Designing a minibinder for an Actinomadura universal stress protein

The starting design is an 89-residue minibinder that lays its strands and loops against a mostly helical face of a universal stress protein from Actinomadura.

Target, possibly one domain of the full protein: MTACLLLVAEDSPSALDAARYAVDLAHRLGARIRAVNVIADGVLTDAVTRVSGHPDVDGRRDLAGRSVLAHIRHLAGLEDVETETVQRFGDVAECVLDEARRTRPDLIVLGRAGTSPPGGTALAPWARRVLEFAERPVLVVPGGWSRRNPGTP

Starting binder: MDIFYDEPMTDKDGNPVRPLLVFVEPPLTEEQKRDVLAEVSEDYDNVEAVPGPLGRGFIRVNVPADATEAERDEILARVAAIVEKYRRR

Co-folded model of the target and the binder:
Amino acid sequence: MTACLLLVAEDSPSALDAARYAVDLAHRLGARIRAVNVIADGVLTDAVTRVSGHPDVDGRRDLAGRSVLAHIRHLAGLEDVETETVQRFGDVAECVLDEARRTRPDLIVLGRAGTSPPGGTALAPWARRVLEFAERPVLVVPGGWSRRNPGTP
Amino acid sequence: MDIFYDEPMTDKDGNPVRPLLVFVEPPLTEEQKRDVLAEVSEDYDNVEAVPGPLGRGFIRVNVPADATEAERDEILARVAAIVEKYRRR
Repeated sequence: MTACLLLVAEDSPSALDAARYAVDLAHRLGARIRAVNVIADGVLTDAVTRVSGHPDVDGRRDLAGRSVLAHIRHLAGLEDVETETVQRFGDVAECVLDEARRTRPDLIVLGRAGTSPPGGTALAPWARRVLEFAERPVLVVPGGWSRRNPGTP
Repeated sequence: MDIFYDEPMTDKDGNPVRPLLVFVEPPLTEEQKRDVLAEVSEDYDNVEAVPGPLGRGFIRVNVPADATEAERDEILARVAAIVEKYRRR
């Protein structure tokens, strides 16, 4: 049975760094990746779409998520890493935990900011919930590990 | 610059397409994005402005699925040239 990494995919620097790390790790392990992108679903956003008459409001959010997943598929393909992608709608932590329960990955991979802000945390609230409630091992990738020049503001 | 074809899909009108995606690091300015979109749209009919990872994605060219490999290669090369032209300005 091929090992599976469940990667949380977002359009953020830390999530993209985690994706690069996950692809490299999967390549080294001969593992496959399941990448999940969660689009936060909001009643007001849906209502604005219908009222505004703009056909692409929900489509733009969908396209953004699909673009992140397409990027991950591209990165994984360059390393011959088998990749499955899925888009979920709803609460990020709930969707990630549900994916982990259903698919039983060997490892959940998520990113965090490279440094903690003063008086704050490097982890998003959804990531803290995943760490607290996951029944599968979780790997946290710090931002900045290999993507950017460390000296750049 | 990453420019590549993604998995086959169906566009909003039901047509089978191969999406060609463009991601640029560092991100293009909004003016550069508009100029690229305008010029690419002169050559190709099914072009969308899309948000992408950290602003790196900005267009998708939905190439007809029945295009040959040679045609896809030519389209990729042409789009890449247009992007590079405006990126260097």

Binder F4 rests on target A70 and H74, and binder F23 on target S67 and H71. Nearby, binder D6 and E7 form salt bridges with target R73. The binder's fourth strand runs past target L63, A64 and S67, and the following loop reaches target D11, S12, P13 and L16. All structures and binding effects here are computed, and only experiments could confirm them. Each round makes replacements in the parent, the best design so far.

Round 1. Does D6→R impair binding of this binder to the target?

Prediction: Yes, binding is severely impaired. In the parent, loop residue D6 lies against target A70 and pairs with target R73. With arginine, the binder cannot be placed reliably, plausibly because an attraction to R73 becomes a repulsion. D6 stays.

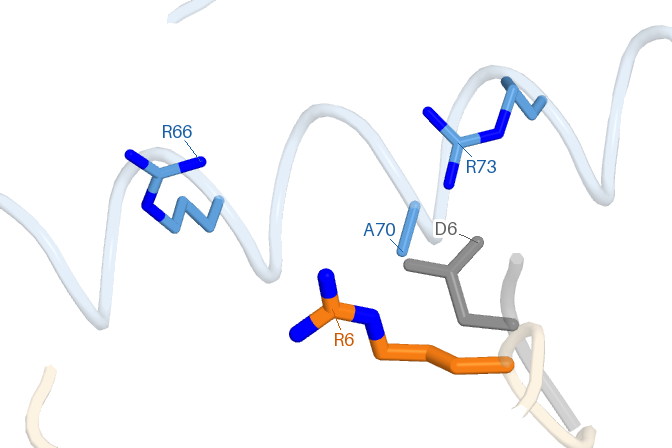
D6→R is shown with the old side chain in gray, the new one in orange, and target R66, A70 and R73 in blue. Throughout, dashed lines are the polar contacts of just the one model drawn; the text goes by what most predictions agree on, which may be fewer bonds.

Round 2. How does L54→N look for binding?

Prediction: Unremarkable, with binding about unchanged. Binder L54, in a loop, touches target S12, P13 and L16 and makes a backbone hydrogen bond with target D11. Asparagine bonds to the D11 backbone and keeps S12 but gives up the hydrophobic contacts. The binder shifts, its D2 gaining bonds to target R20 and H71 while its E7 loses target R73. Gains and losses may cancel, and the parent is retained.

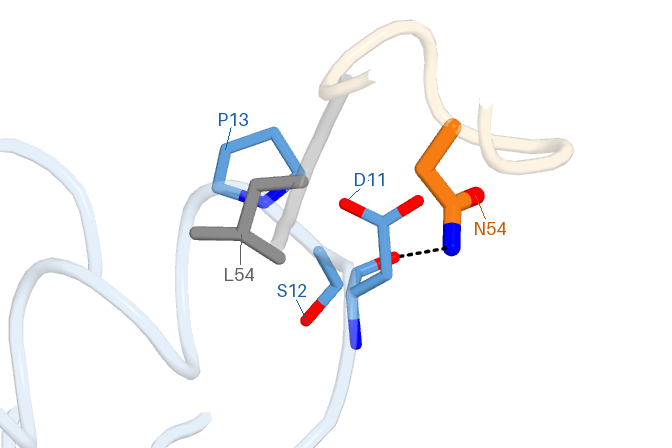
L54→N appears beside target D11, S12 and P13, with the old binder laid onto the new pose.

Round 3. How is binding affected by E25→L together with L54→K?

Prediction: Very negatively. Binder loop residue E25 has no steady partner in the parent, whereas L54 lies on target S12, P13 and L16. The variant finds no convincing position. Its more positive charge may suit this arginine-rich face poorly, but neither replacement can be blamed alone. Both are dropped.

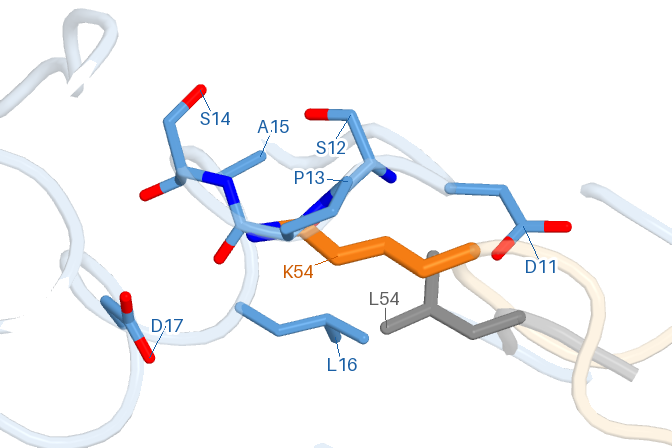
L54→K is overlaid on the parent's pose near target residues D11 through D17.

Round 4. With the F4→E variant, does the binder become less sticky toward the target?

Prediction: Yes, far less sticky. F4, on the binder's first strand, covers target A70 and H74, and with glutamate no dependable complex emerges. A charged carboxylate is probably a poor substitute for a ring lying against a methyl group and a histidine. F4 remains.

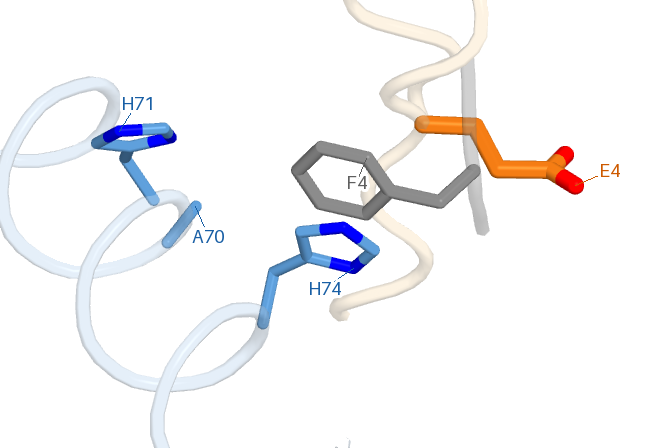
F4→E is shown with target A70, H71 and H74.

Round 5. Does L54→D impair binding to the target?

Prediction: No, it improves binding. Aspartate in this binder loop touches target D11 and P13, giving up leucine's contacts with S12 and L16. As the binder shifts, its D2 hydrogen-bonds to target H71 and its F4 reaches the same ring, while its P51 leaves target A64 and S67.

The local contacts do not explain the gain, since binder D54 and E25 now sit near like charges, target D11 and D17 respectively. Closer engagement of H71 may compensate. L54→D enters the parent.

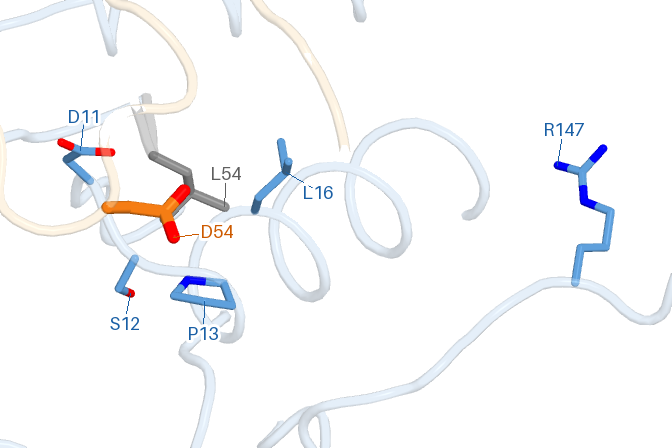
L54→D is shown among target D11, S12, P13, L16 and R147.

Round 6. How does F23→A look for binding?

Prediction: Poor; binding deteriorates sharply. F23 extends from the binder's third strand onto target S67 and H71. Trimming it to a methyl group leaves the binder's placement uncertain, presumably because a gap opens where the ring was. F23 is kept.

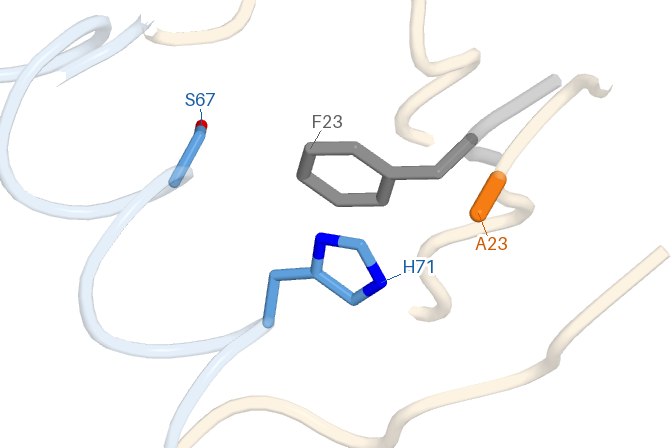
F23→A is superimposed on the parent's pose beside target S67 and H71.

Round 7. How is binding affected by E25→K?

Prediction: Negatively, by a wide margin. In the current parent, binder E25 forms a salt bridge with target R20 while lying near target D17. Lysine could in principle pair with D17, yet no trustworthy arrangement results, suggesting that complementing R20 matters more. The parent stands.

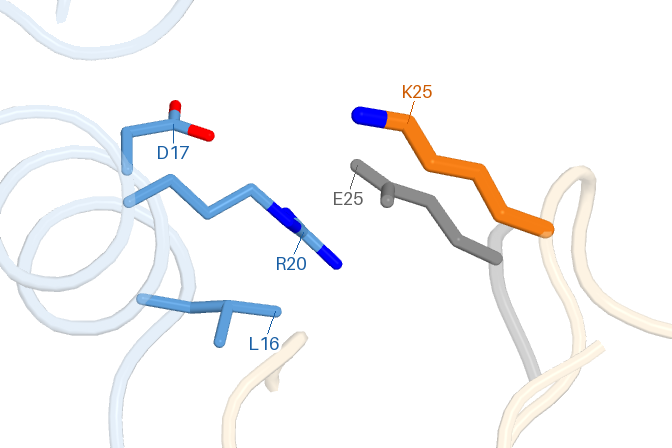
E25→K is shown with target L16, D17 and R20.

Round 8. With E7→L and L21→E together, does the binder become less sticky?

Prediction: Yes, much less sticky. Binder loop residue E7 only grazes target R73 here, and L21, on the third strand, just brushes target S67 and A70. Such light contacts hardly explain why the variant has no settled position. Removing one charge or partly burying another could be responsible. Neither replacement is kept.

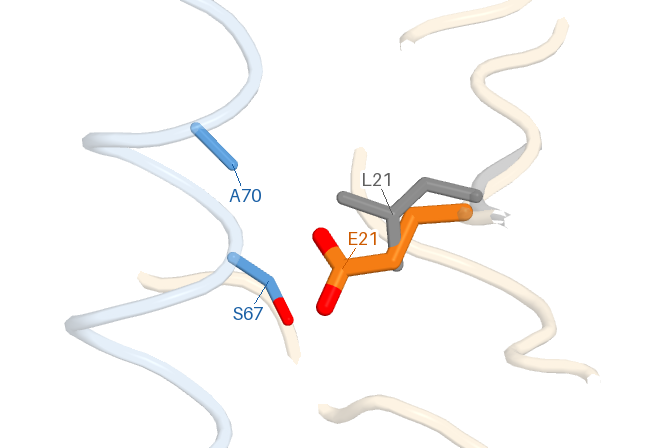
L21→E is laid onto the parent's pose next to target S67 and A70.

Round 9. Does F58→Y impair binding of this binder?

Prediction: No, binding improves. F58, on the binder's fifth strand, makes no lasting contact with the target. Tyrosine settles against target S67, V68 and H71 and hydrogen-bonds to H71, so the added hydroxyl seems to hold the ring in the interface. Binder D6 also gains a salt bridge, and binder E7 a backbone hydrogen bond, with target R66. F58→Y is carried forward.

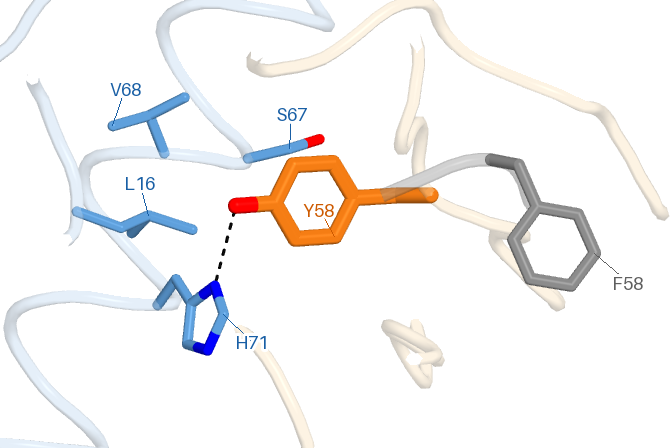
F58→Y is shown with target L16, S67, V68 and H71.

Round 10. How does L21→M look for binding?

Prediction: Poor; binding deteriorates. In this parent, L21 on the third strand sits against target S67, which methionine only skims. Binder D6 and E7 lose their bonds to target R66, and binder V50 loses target A64. Branched leucine may support the fit better than a flexible chain does. L21 stays.

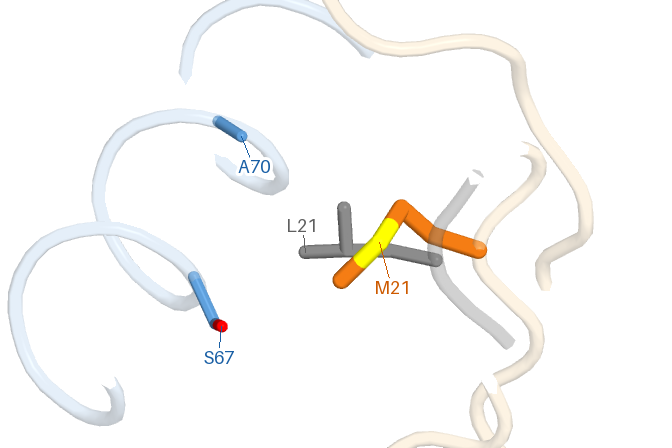
L21→M appears beside target S67 and A70.

Round 11. How is binding affected by V50→I combined with R56→F?

Prediction: Positively. On the binder's fourth strand, isoleucine touches target L63 and A64, just as valine does. On the fifth, R56 scarcely reaches target P13, whereas phenylalanine nestles among target D11, S12, P13, L16 and V68. Covering this partly hydrophobic patch with a ring is a plausible source of the gain, but the larger isoleucine may also contribute, and neither is tested alone. Both join the parent.

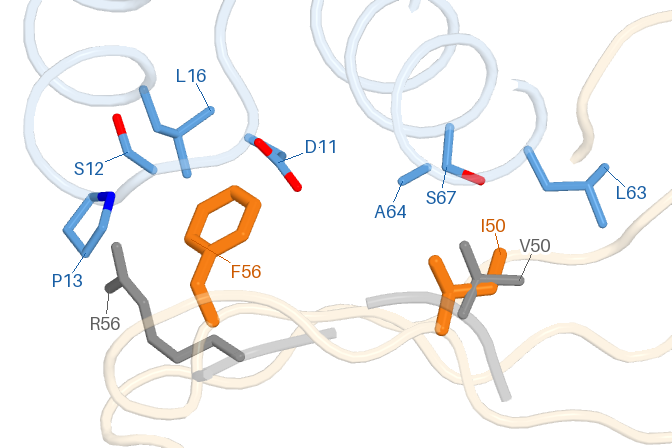
V50→I and R56→F are shown with target D11, S12, P13, L16, L63, A64 and S67.

Round 12. With the E7→R variant, does the binder become less sticky toward the target?

Prediction: Yes, far less sticky. Binder E7 now reaches from its loop to form a salt bridge with target R73. Reversing the charge leaves no well-defined complex, consistent with losing that bridge and bringing arginines together. The replacement is discarded.

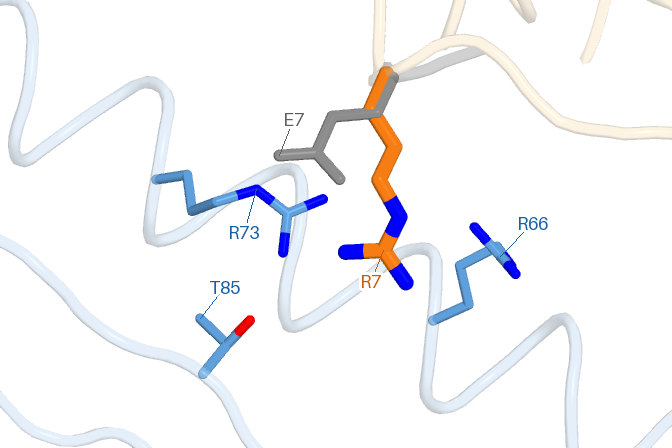
E7→R is overlaid on the parent's pose with target R66, R73 and T85.

Round 13. Does F4→L impair binding to the target?

Prediction: Yes, binding is greatly impaired. Binder F4 spans target A70, H71 and H74, and the leucine variant cannot be positioned with any certainty. Since leucine, like glutamate, fares badly, hydrophobicity alone appears insufficient, and the histidines may call for a flat aromatic face. F4 is retained.

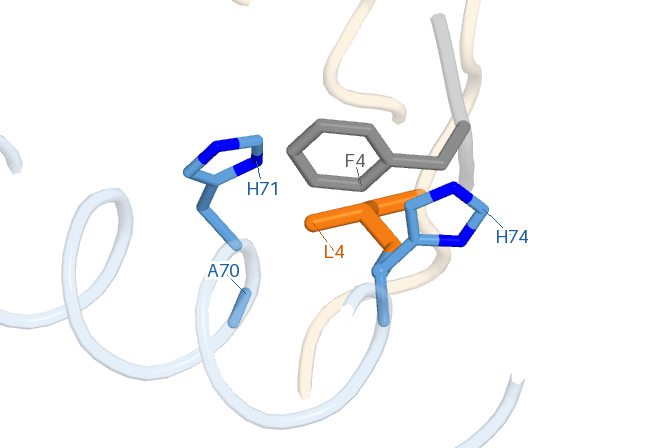
F4→L appears against target A70, H71 and H74.

Round 14. How does E7→F look for binding?

Prediction: Poor; binding falls steeply. Phenylalanine cannot reproduce the salt bridge from binder E7 to target R73, and the way the binder sits becomes unclear. With a neutral ring and a positive side chain both costly here, loss of the acid is the simplest shared explanation. E7 remains.

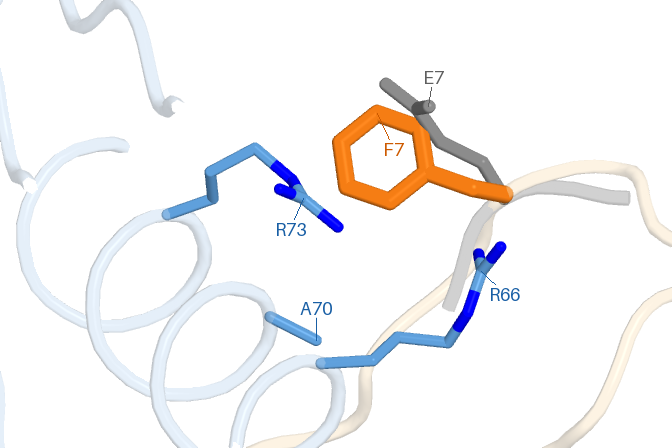
E7→F is superimposed on the parent's pose near target R66, A70 and R73.

Round 15. How is binding affected by F23→Q?

Prediction: Very negatively. Binder F23 now lies against target L16 and H71. Glutamine offers more bulk than alanine but likewise yields no reliable fit, suggesting that this strand position needs a broad nonpolar surface. The parent is unchanged.

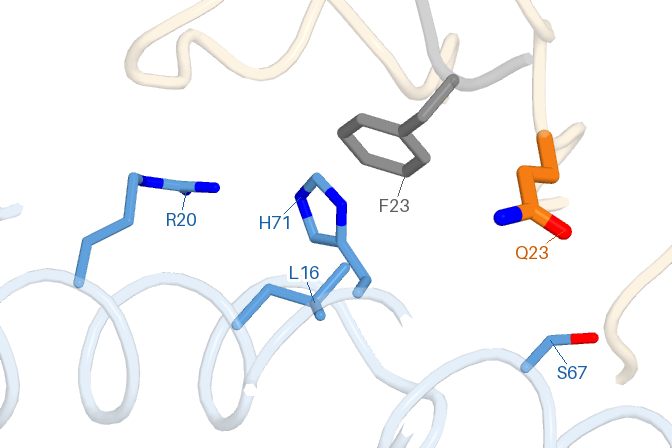
F23→Q is shown with target L16, R20, S67 and H71.

Round 16. With F4→Y and E25→D together, does the binder become less sticky?

Prediction: Yes, much less sticky. Tyrosine on the first strand keeps phenylalanine's contacts with target A70, H71 and H74. The shorter acid at binder position 25 pairs with target R147 instead of R20, and binder D2 no longer rests against target H71. The changed salt bridge, the added hydroxyl or both could account for the loss. Neither replacement goes forward.

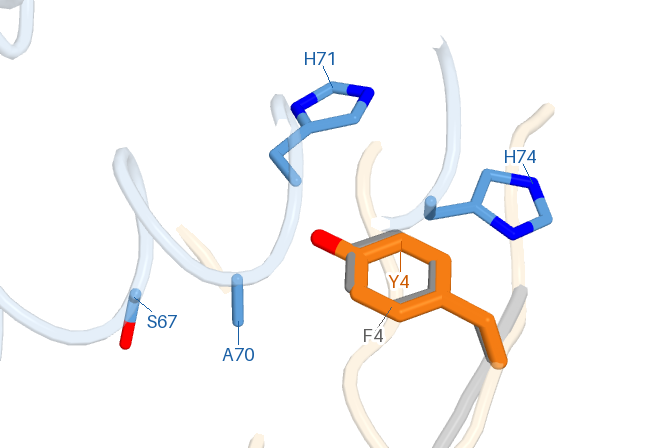
F4→Y is shown beside target S67, A70, H71 and H74.

Round 17. Does D2→N impair binding of this binder?

Prediction: Yes, severely. D2, on the binder's first strand, touches target H71 and hydrogen-bonds to it. Asparagine is nearly the same size, yet gives no credible placement. The negative charge probably matters, perhaps by making a better hydrogen-bond acceptor for the histidine. D2 stays.

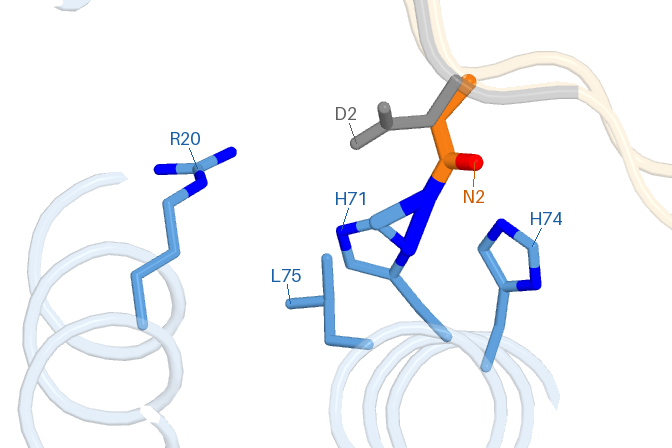
D2→N is shown with target R20, H71, H74 and L75.

The best design overall comes from round 11. It carries V50→I, L54→D, R56→F and F58→Y, has a confidently modelled interface, and is predicted to bind far better than the starting design.

Final binder: MDIFYDEPMTDKDGNPVRPLLVFVEPPLTEEQKRDVLAEVSEDYDNVEAIPGPDGFGYIRVNVPADATEAERDEILARVAAIVEKYRRR

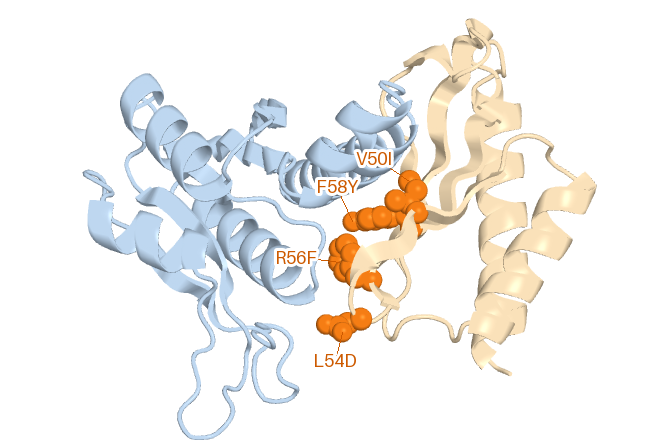
The whole final complex shows the target in pale blue and the binder in pale orange, with side chains that differ from the start as orange spheres.

For this target, the predictions favor aromatic side chains around its H71 and L16. These are phenylalanine at binder positions 4 and 23, and tyrosine at 58, which adds a hydrogen bond to H71. Binder F56, over target P13, L16 and V68, and binder I50, on target L63 and A64, are favored as a pair. Leucine is preferred to methionine at binder position 21. Aspartate is preferred to leucine or asparagine at 54, perhaps indirectly, since it is not among the final contacts.

The predictions also favor acids around those rings: binder D2 for target H71, binder D6 and E7 for target R73, and binder E25 for target R20. They argue against reversing or removing these charges, and against exchanging the rings at 4 and 23 for smaller or polar side chains. Even conservative replacements deserve caution, as the predicted losses with D2→N and the paired F4→Y and E25→D show.